# A minibinder against a Sphingomonadaceae peptidase

The target is a peptidase from Sphingomonadaceae, or possibly one domain of it.

Target sequence: MKSVNPVIAAGLGAFATPLIAATPVSASDETVETSYFEGRWAFAEETCDRPTNWTFDAGGNFQSQDLTGSWQWTEGRLELNLVDQALDEETGEAGGRFQMEGPVQIAGDDQFSFIIEPDSYILKRC

Starting binder: NLSVEELKKMTPFGLFVELPRAIRKLKFYLREVEDKGSISDEDKRKIISALERVIDILEVMEEKR

Structure prediction before any mutation:
Amino acid sequence: MKSVNPVIAAGLGAFATPLIAATPVSASDETVETSYFEGRWAFAEETCDRPTNWTFDAGGNFQSQDLTGSWQWTEGRLELNLVDQALDEETGEAGGRFQMEGPVQIAGDDQFSFIIEPDSYILKRC
Amino acid sequence: NLSVEELKKMTPFGLFVELPRAIRKLKFYLREVEDKGSISDEDKRKIISALERVIDILEVMEEKR
């Protein structure tokens, strides 16, 4: 059995794309300390009372609803290594793992954008 | 499985999380067929449905970009 599925990676997860290479100096946004991210954050379309809000703790742990894992801020890139704890009602499977990794655009003390091409997620501090 | 209408109401991050879930389900059904070495009509329906879900999610994500 092959443990790697290239079809999935080619579809969505393989996009550290030529567009990033063509964009000059996008990683020159304000530098922040790791502690900047600590705490609770909501997506721009959410309020701060949702189970889907993101929580970064000082020990490097991440939580959002059924997603748990680790986070790191190094060299201007945010990395989340996540385990999806939700069970599939039909198959009974859980424990899917995935990574989100990319640069961040800082927009003041209480907002950043997490960029995972072609998508971008706006987070606001709670 | 969520309907296409329900997918359209999800946040972009919600869709991002739903996609690997849908892919994992498709892979599960494919693995079952591989392990038993045969494919029933019920197996075909499950695989087609799971594949259609992956495609639906991808199309909704593209519409929201």

All structures and outcomes described here are computed predictions, with no binding measurements behind them.

## Position 11 and the target's acidic loops

I'd call threonine 11 to valine neutral for predicted binding. In a binder loop, Thr11 rests against target Glu45, while the similarly sized but nonpolar valine also reaches target Phe43 and Glu46. Binder Arg21 gains a salt bridge to target Asp66, and binder Arg24 leaves target Gly96. With no net benefit, the starting sequence remains the working design.

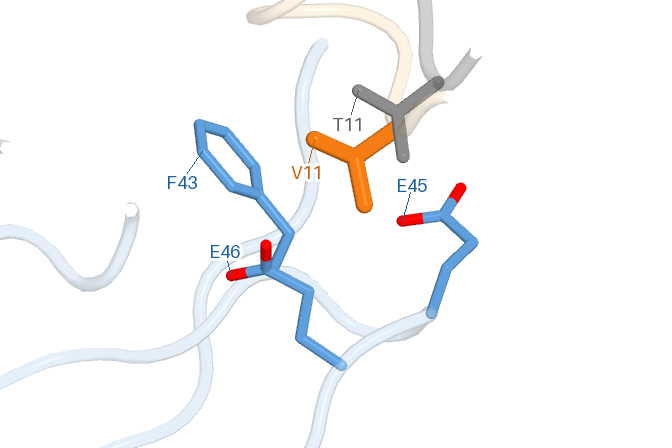
Threonine 11 to valine, with the old side chain gray, the new one orange, and target Phe43, Glu45 and Glu46 blue. Throughout, dashed lines are the polar contacts of just the one model drawn; the text counts only contacts that most of the models share.

Change lysine 25 to tyrosine and tyrosine 29 to lysine, and the binder ends up weaker in the prediction. On binder helix 2, Lys25 forms salt bridges with Asp88 and Glu90 in an acidic target loop, and Tyr29 hydrogen-bonds to Glu90 and touches Thr91. After the exchange, Tyr25 takes over the tyrosine contacts and Lys29 pairs with Glu90, but the bridge to Asp88 disappears. The placement of the charge therefore seems to matter.

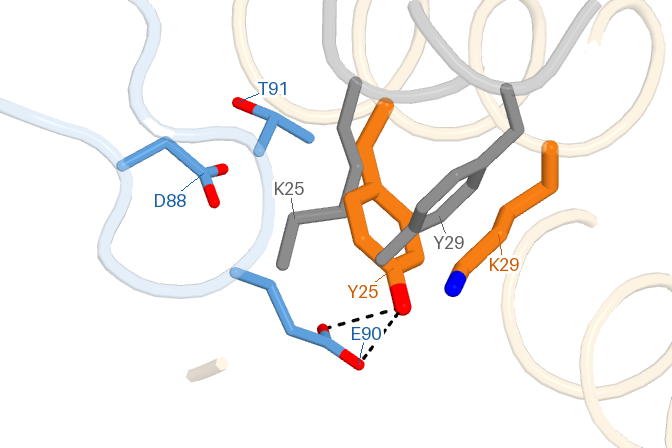
Lysine 25 to tyrosine and tyrosine 29 to lysine, beside target Asp88, Glu90 and Thr91.

## Along helix 2

Modeled here is isoleucine 23 to methionine, which appears to leave binding unaffected. Neither the branched side chain nor its more flexible replacement makes lasting contact with the target, and Ile23 stays.

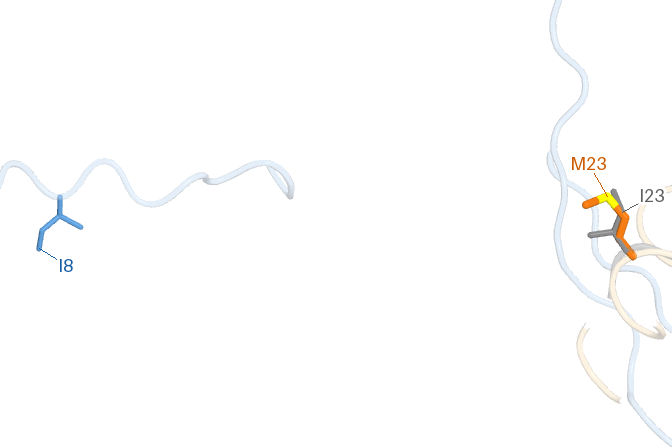
Isoleucine 23 to methionine, with target Ile8.

The mutant combining proline 12 to isoleucine with phenylalanine 28 to asparagine is predicted to bind more weakly than the working design. Binder Ile12 keeps the proline's contact with target Tyr121. At position 28, an aromatic ring lying against target Thr91 and Glu93 gives way to an amide that hydrogen-bonds to target Asp88, while binder Lys25 loses its bridges to Asp88 and Glu90. The hydrogen bond may be poor compensation, although the mutations' effects cannot be separated.

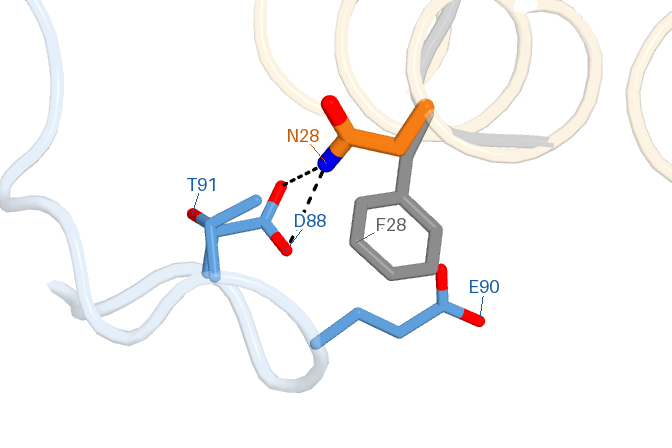
Phenylalanine 28 to asparagine near target Asp88, Glu90 and Thr91, with the old binder overlaid on the new pose.

In terms of predicted binding, phenylalanine 28 to lysine with tyrosine 29 to asparagine is a step backward. Binder Lys28 only grazes target Thr91, and Asn29 keeps none of the tyrosine's contacts. Even beside an acidic loop, the added lysine finds no salt bridge. Lost aromatic packing is the likely cost, though either mutation could contribute.

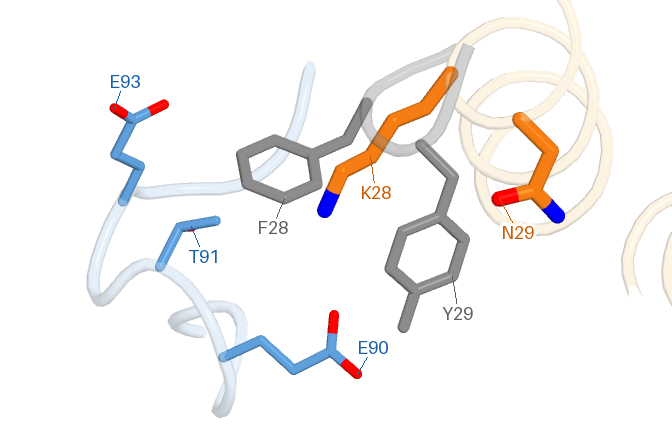
Phenylalanine 28 to lysine and tyrosine 29 to asparagine, beside target Glu90, Thr91 and Glu93.

The mutant carrying proline 12 to methionine and phenylalanine 16 to proline is expected to bind far less tightly. In the working design, Pro12 meets target Tyr121, and Phe16 covers Phe98 and Met100 on a target strand. The mutant cannot be placed reliably, so its contacts are unknown. A proline at 16 removes the ring and a backbone hydrogen-bond donor, plausibly harming both packing and helix, but it is not tested alone.

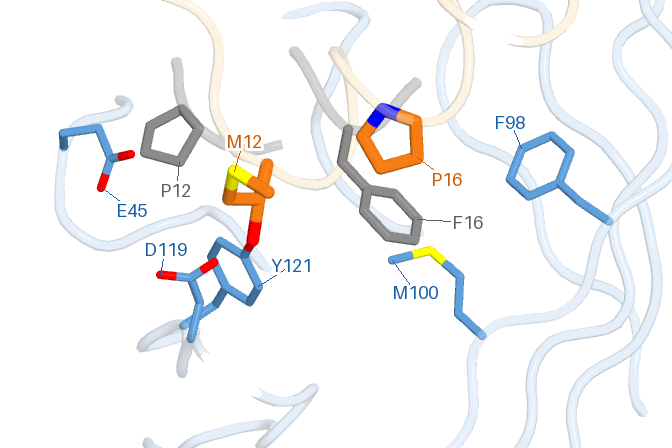
Proline 12 to methionine and phenylalanine 16 to proline, with target Phe98, Met100, Asp119 and Tyr121.

I'd call isoleucine 23 to glutamine neutral for modeled binding. The polar amide, like the hydrocarbon it replaces, has no steady partner on the target, which probably explains the tolerance.

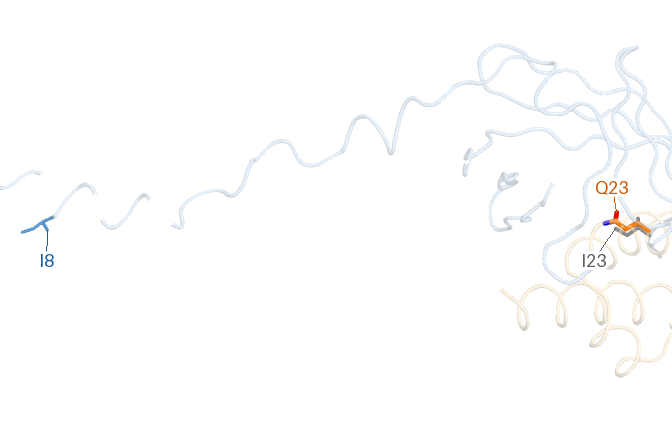
Isoleucine 23 to glutamine, with target Ile8.

Change phenylalanine 13 to leucine and lysine 25 to aspartate, and predicted binding ends up far weaker. Binder Phe13 normally sits among target Phe43, Trp54, Leu67, Met100 and Tyr121, a hydrophobic pocket that leucine may fill less well. Asp25 would also face the like charges of target Asp88 and Glu90. Either change could be responsible, and the mutant has no trustworthy pose to distinguish them.

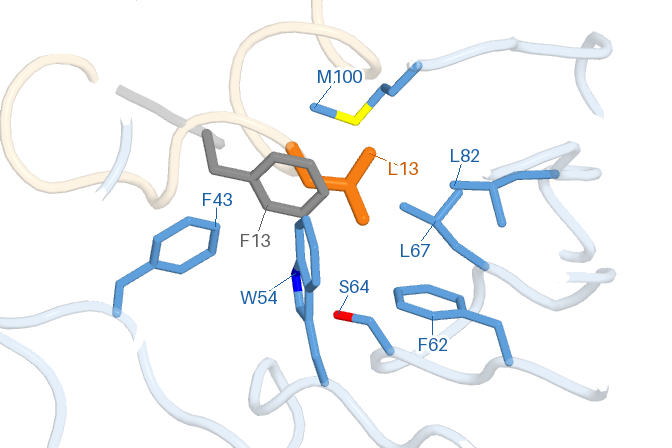
Phenylalanine 13 to leucine, among target residues including Phe43, Trp54, Leu67 and Met100.

Modeled together, valine 17 to phenylalanine and tyrosine 29 to asparagine appear to impair binding severely. The compact binder Val17 fits against target Leu67, where a phenyl ring may be too bulky, and asparagine is probably too short to reach target Glu90 and Thr91. Without a dependable pose or separate mutants, crowding remains a conjecture.

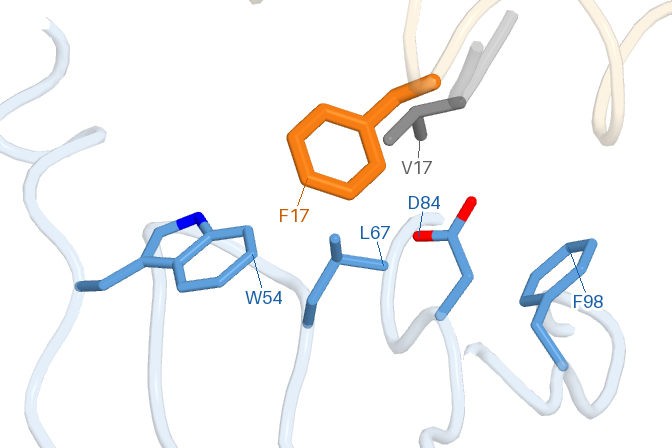
Valine 17 to phenylalanine, with target Trp54, Leu67, Asp84 and Phe98.

With isoleucine 23 to tryptophan, the binder is predicted to bind about as strongly as the working design. Even this large ring finds no stable target contact, suggesting that position 23 lies off the binding face.

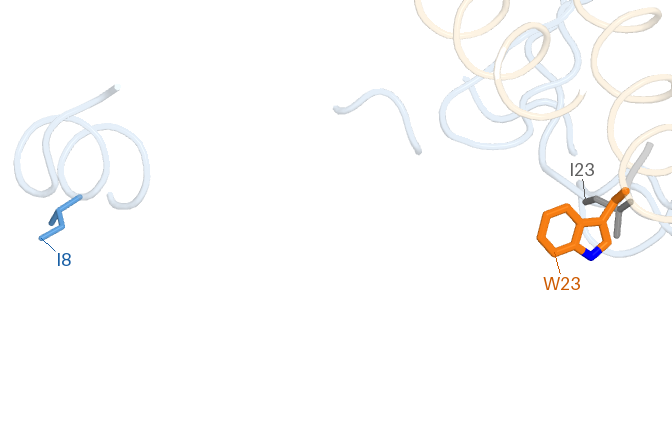
Isoleucine 23 to tryptophan, with target Ile8.

For computed binding, tyrosine 29 to phenylalanine is neither a gain nor a loss. Removing the hydroxyl removes the hydrogen bond to target Glu90, while the ring lies against Glu90 and Thr91. That bond seems to add little, perhaps because water competes for it. The working design is still the starting sequence.

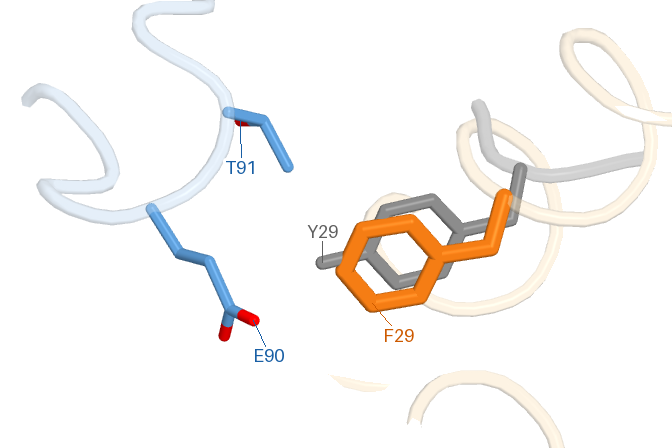
Tyrosine 29 to phenylalanine, beside target Glu90 and Thr91.

The proline 20 to leucine mutant is predicted to bind far more tightly than the working design. Binder Pro20 has no lasting target contact, whereas leucine reaches target Phe98, extending the hydrophobic surface formed by binder Phe16 one turn away. Replacing a proline within helix 2 may also steady the backbone. Binder Arg21 gains a salt bridge to target Asp66, and binder Arg65 parts from target Pro118. Leu20 is carried forward.

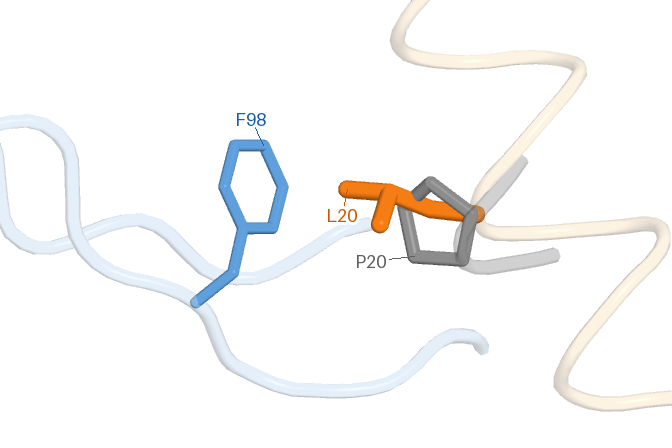
Proline 20 to leucine, with target Phe98.

## The hydrophobic pocket and its rim

I'd call phenylalanine 13 to glycine with phenylalanine 28 to lysine a loss for predicted binding. Glycine has no side chain for the pocket, and binder Lys28 merely brushes target Thr91. The binder shifts: its Thr11 and Gly13 backbone hydrogen-bond to target Glu46, while its Pro12 and Phe16 leave target Tyr121 and Phe98 for Phe43. These contacts apparently cannot replace those of the missing rings.

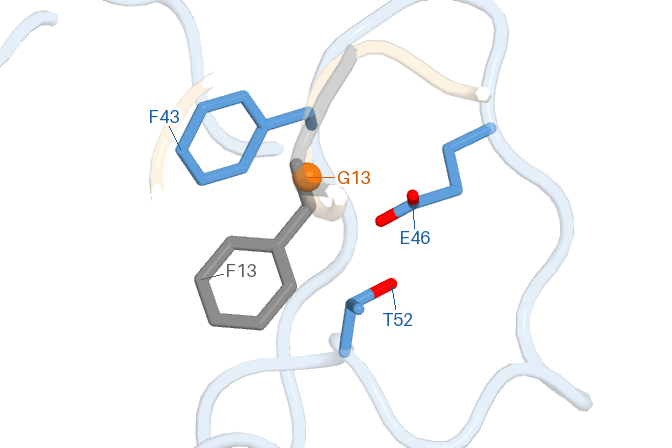
Phenylalanine 13 to glycine near target Phe43, Glu46 and Thr52, with the old binder overlaid on the new pose.

Change threonine 11 to serine, and the binder ends up weaker in the model. In the working design, Thr11 now touches target Phe43, Glu45 and Glu46, but serine retains only Glu45. Serine keeps the hydroxyl and lacks the methyl, so this result and the earlier tolerance of valine suggest that some nonpolar bulk matters here.

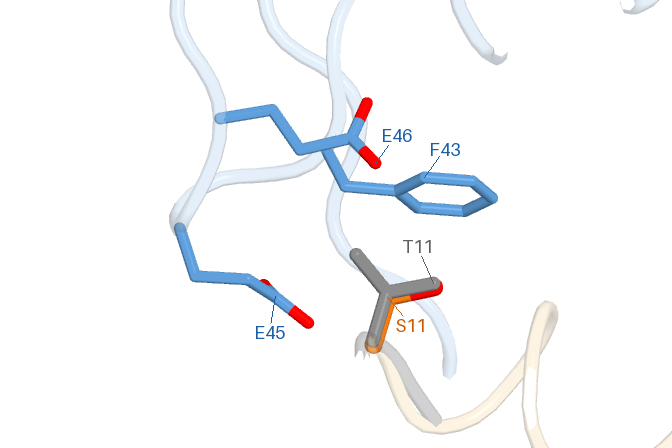
Threonine 11 to serine, beside target Phe43, Glu45 and Glu46.

In terms of expected binding, arginine 65 to tyrosine is a step backward. At the binder's C-terminus, arginine forms a salt bridge with target Asp119, whereas the uncharged tyrosine finds no steady partner. Binder Phe16 also loses contact with target Met100. Both losses may contribute, and Arg65 stays.

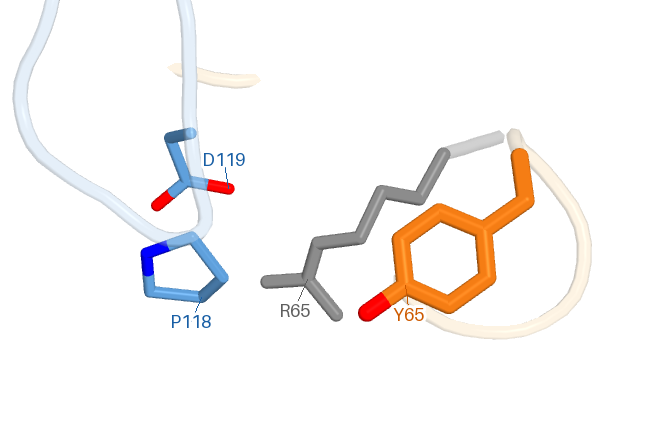
Arginine 65 to tyrosine, with target Pro118 and Asp119.

## The flanks of the interface

The tyrosine 29 to leucine mutant is predicted to bind about as tightly as the working design. Leucine gives up the contacts with target Glu90 and Thr91, while binder Lys25 adds packing against target Asp88. Tyr29 is retained but looks dispensable here, hinting that the earlier paired losses owed more to the accompanying mutations.

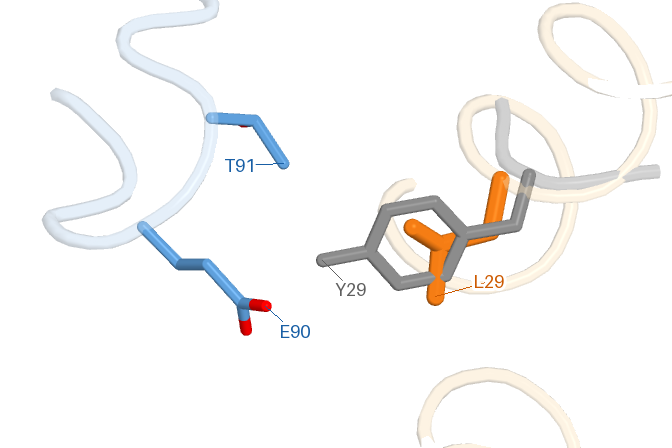
Tyrosine 29 to leucine, with target Glu90 and Thr91.

I'd call proline 12 to leucine with lysine 25 to arginine a winner for predicted binding. Binder Leu12 keeps the contact with target Tyr121 and extends to Asp119. Arg25 preserves the salt bridges to target Asp88 and Glu90 and also lies against Glu90. At the binder's ends, Asn1 gains a backbone hydrogen bond with target Glu89, and Arg65 regains target Pro118. Added packing with the charge conserved may explain the gain, but neither mutation can take sole credit. Both enter the working design.

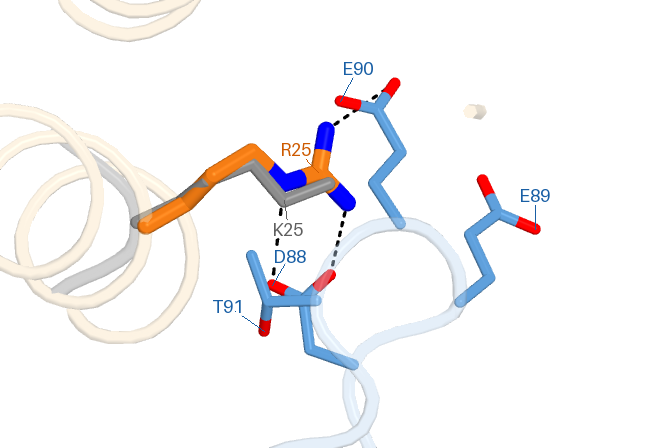
Lysine 25 to arginine, beside target Asp88, Glu89, Glu90 and Thr91.

Change asparagine 1 to serine, and predicted binding stays much the same. Binder Asn1 hydrogen-bonds with target Glu89 and Glu90, whereas serine only skims Glu89. Such bonds at a presumably mobile chain end seem worth little, and the mutation is not kept.

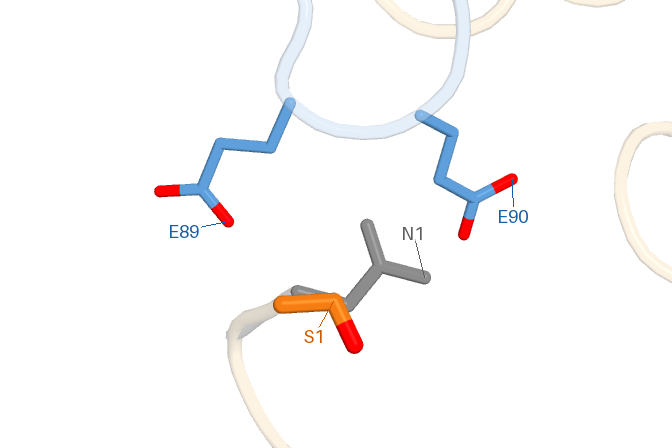
Asparagine 1 to serine, with target Glu89 and Glu90.

Modeled together, asparagine 1 to serine and threonine 11 to proline appear to leave binding unaffected. Binder Ser1 here keeps the backbone hydrogen bond with target Glu89. Pro11 loses target Glu45 but holds Phe43 and Glu46, the contacts that Ser11 lacks, which again suggests a role for compact nonpolar bulk. Neither mutation is adopted.

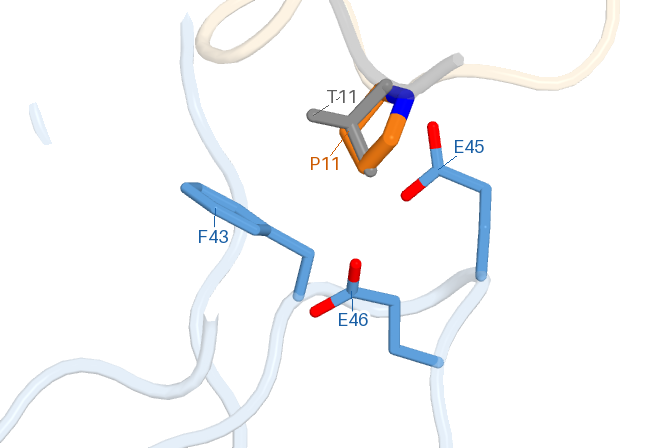
Threonine 11 to proline, beside target Phe43, Glu45 and Glu46.

## The interface as a whole

The best design carries proline 12 to leucine, proline 20 to leucine and lysine 25 to arginine. Its interface is modeled with confidence, and it is predicted to bind far better than the starting binder.

Final binder: NLSVEELKKMTLFGLFVELLRAIRRLKFYLREVEDKGSISDEDKRKIISALERVIDILEVMEEKR

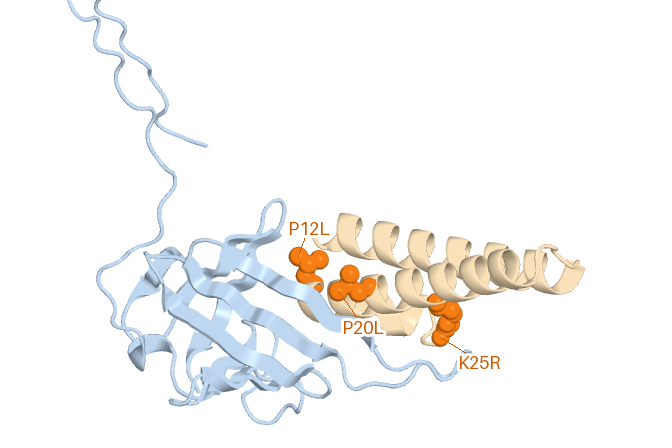
The final complex, with the target pale blue, the binder pale orange and the side chains that differ from the start as orange spheres.

The predictions favor a helix that lays a hydrophobic face across the target's strands. Binder Phe13 fills the pocket around target Phe43 and Trp54, Phe16 covers target Phe98 and Met100, and the small Val17 meets target Leu67. Leucine at binder position 20, reaching target Phe98, gives the clearest individual gain, while Leu12 is favored in company with Arg25.

Around this core, they favor positive charges placed opposite target carboxylates: binder Arg21 at Asp66 and Asp84, Arg25 at Asp88 and Glu90, and Arg65 at Asp119. Binder position 11 suits a compact side chain larger than serine, and the ring at 28 appears worth keeping. Positions 1, 23 and 29 tolerate the single mutations tried.

The predictions argue against serine at 11 and against trading away the charge at 65. On the less direct evidence of paired mutations, they also disfavor removing the rings at 13, 16 or 28, placing proline within helix 2, enlarging position 17, and neutralizing or reversing the charge at 25.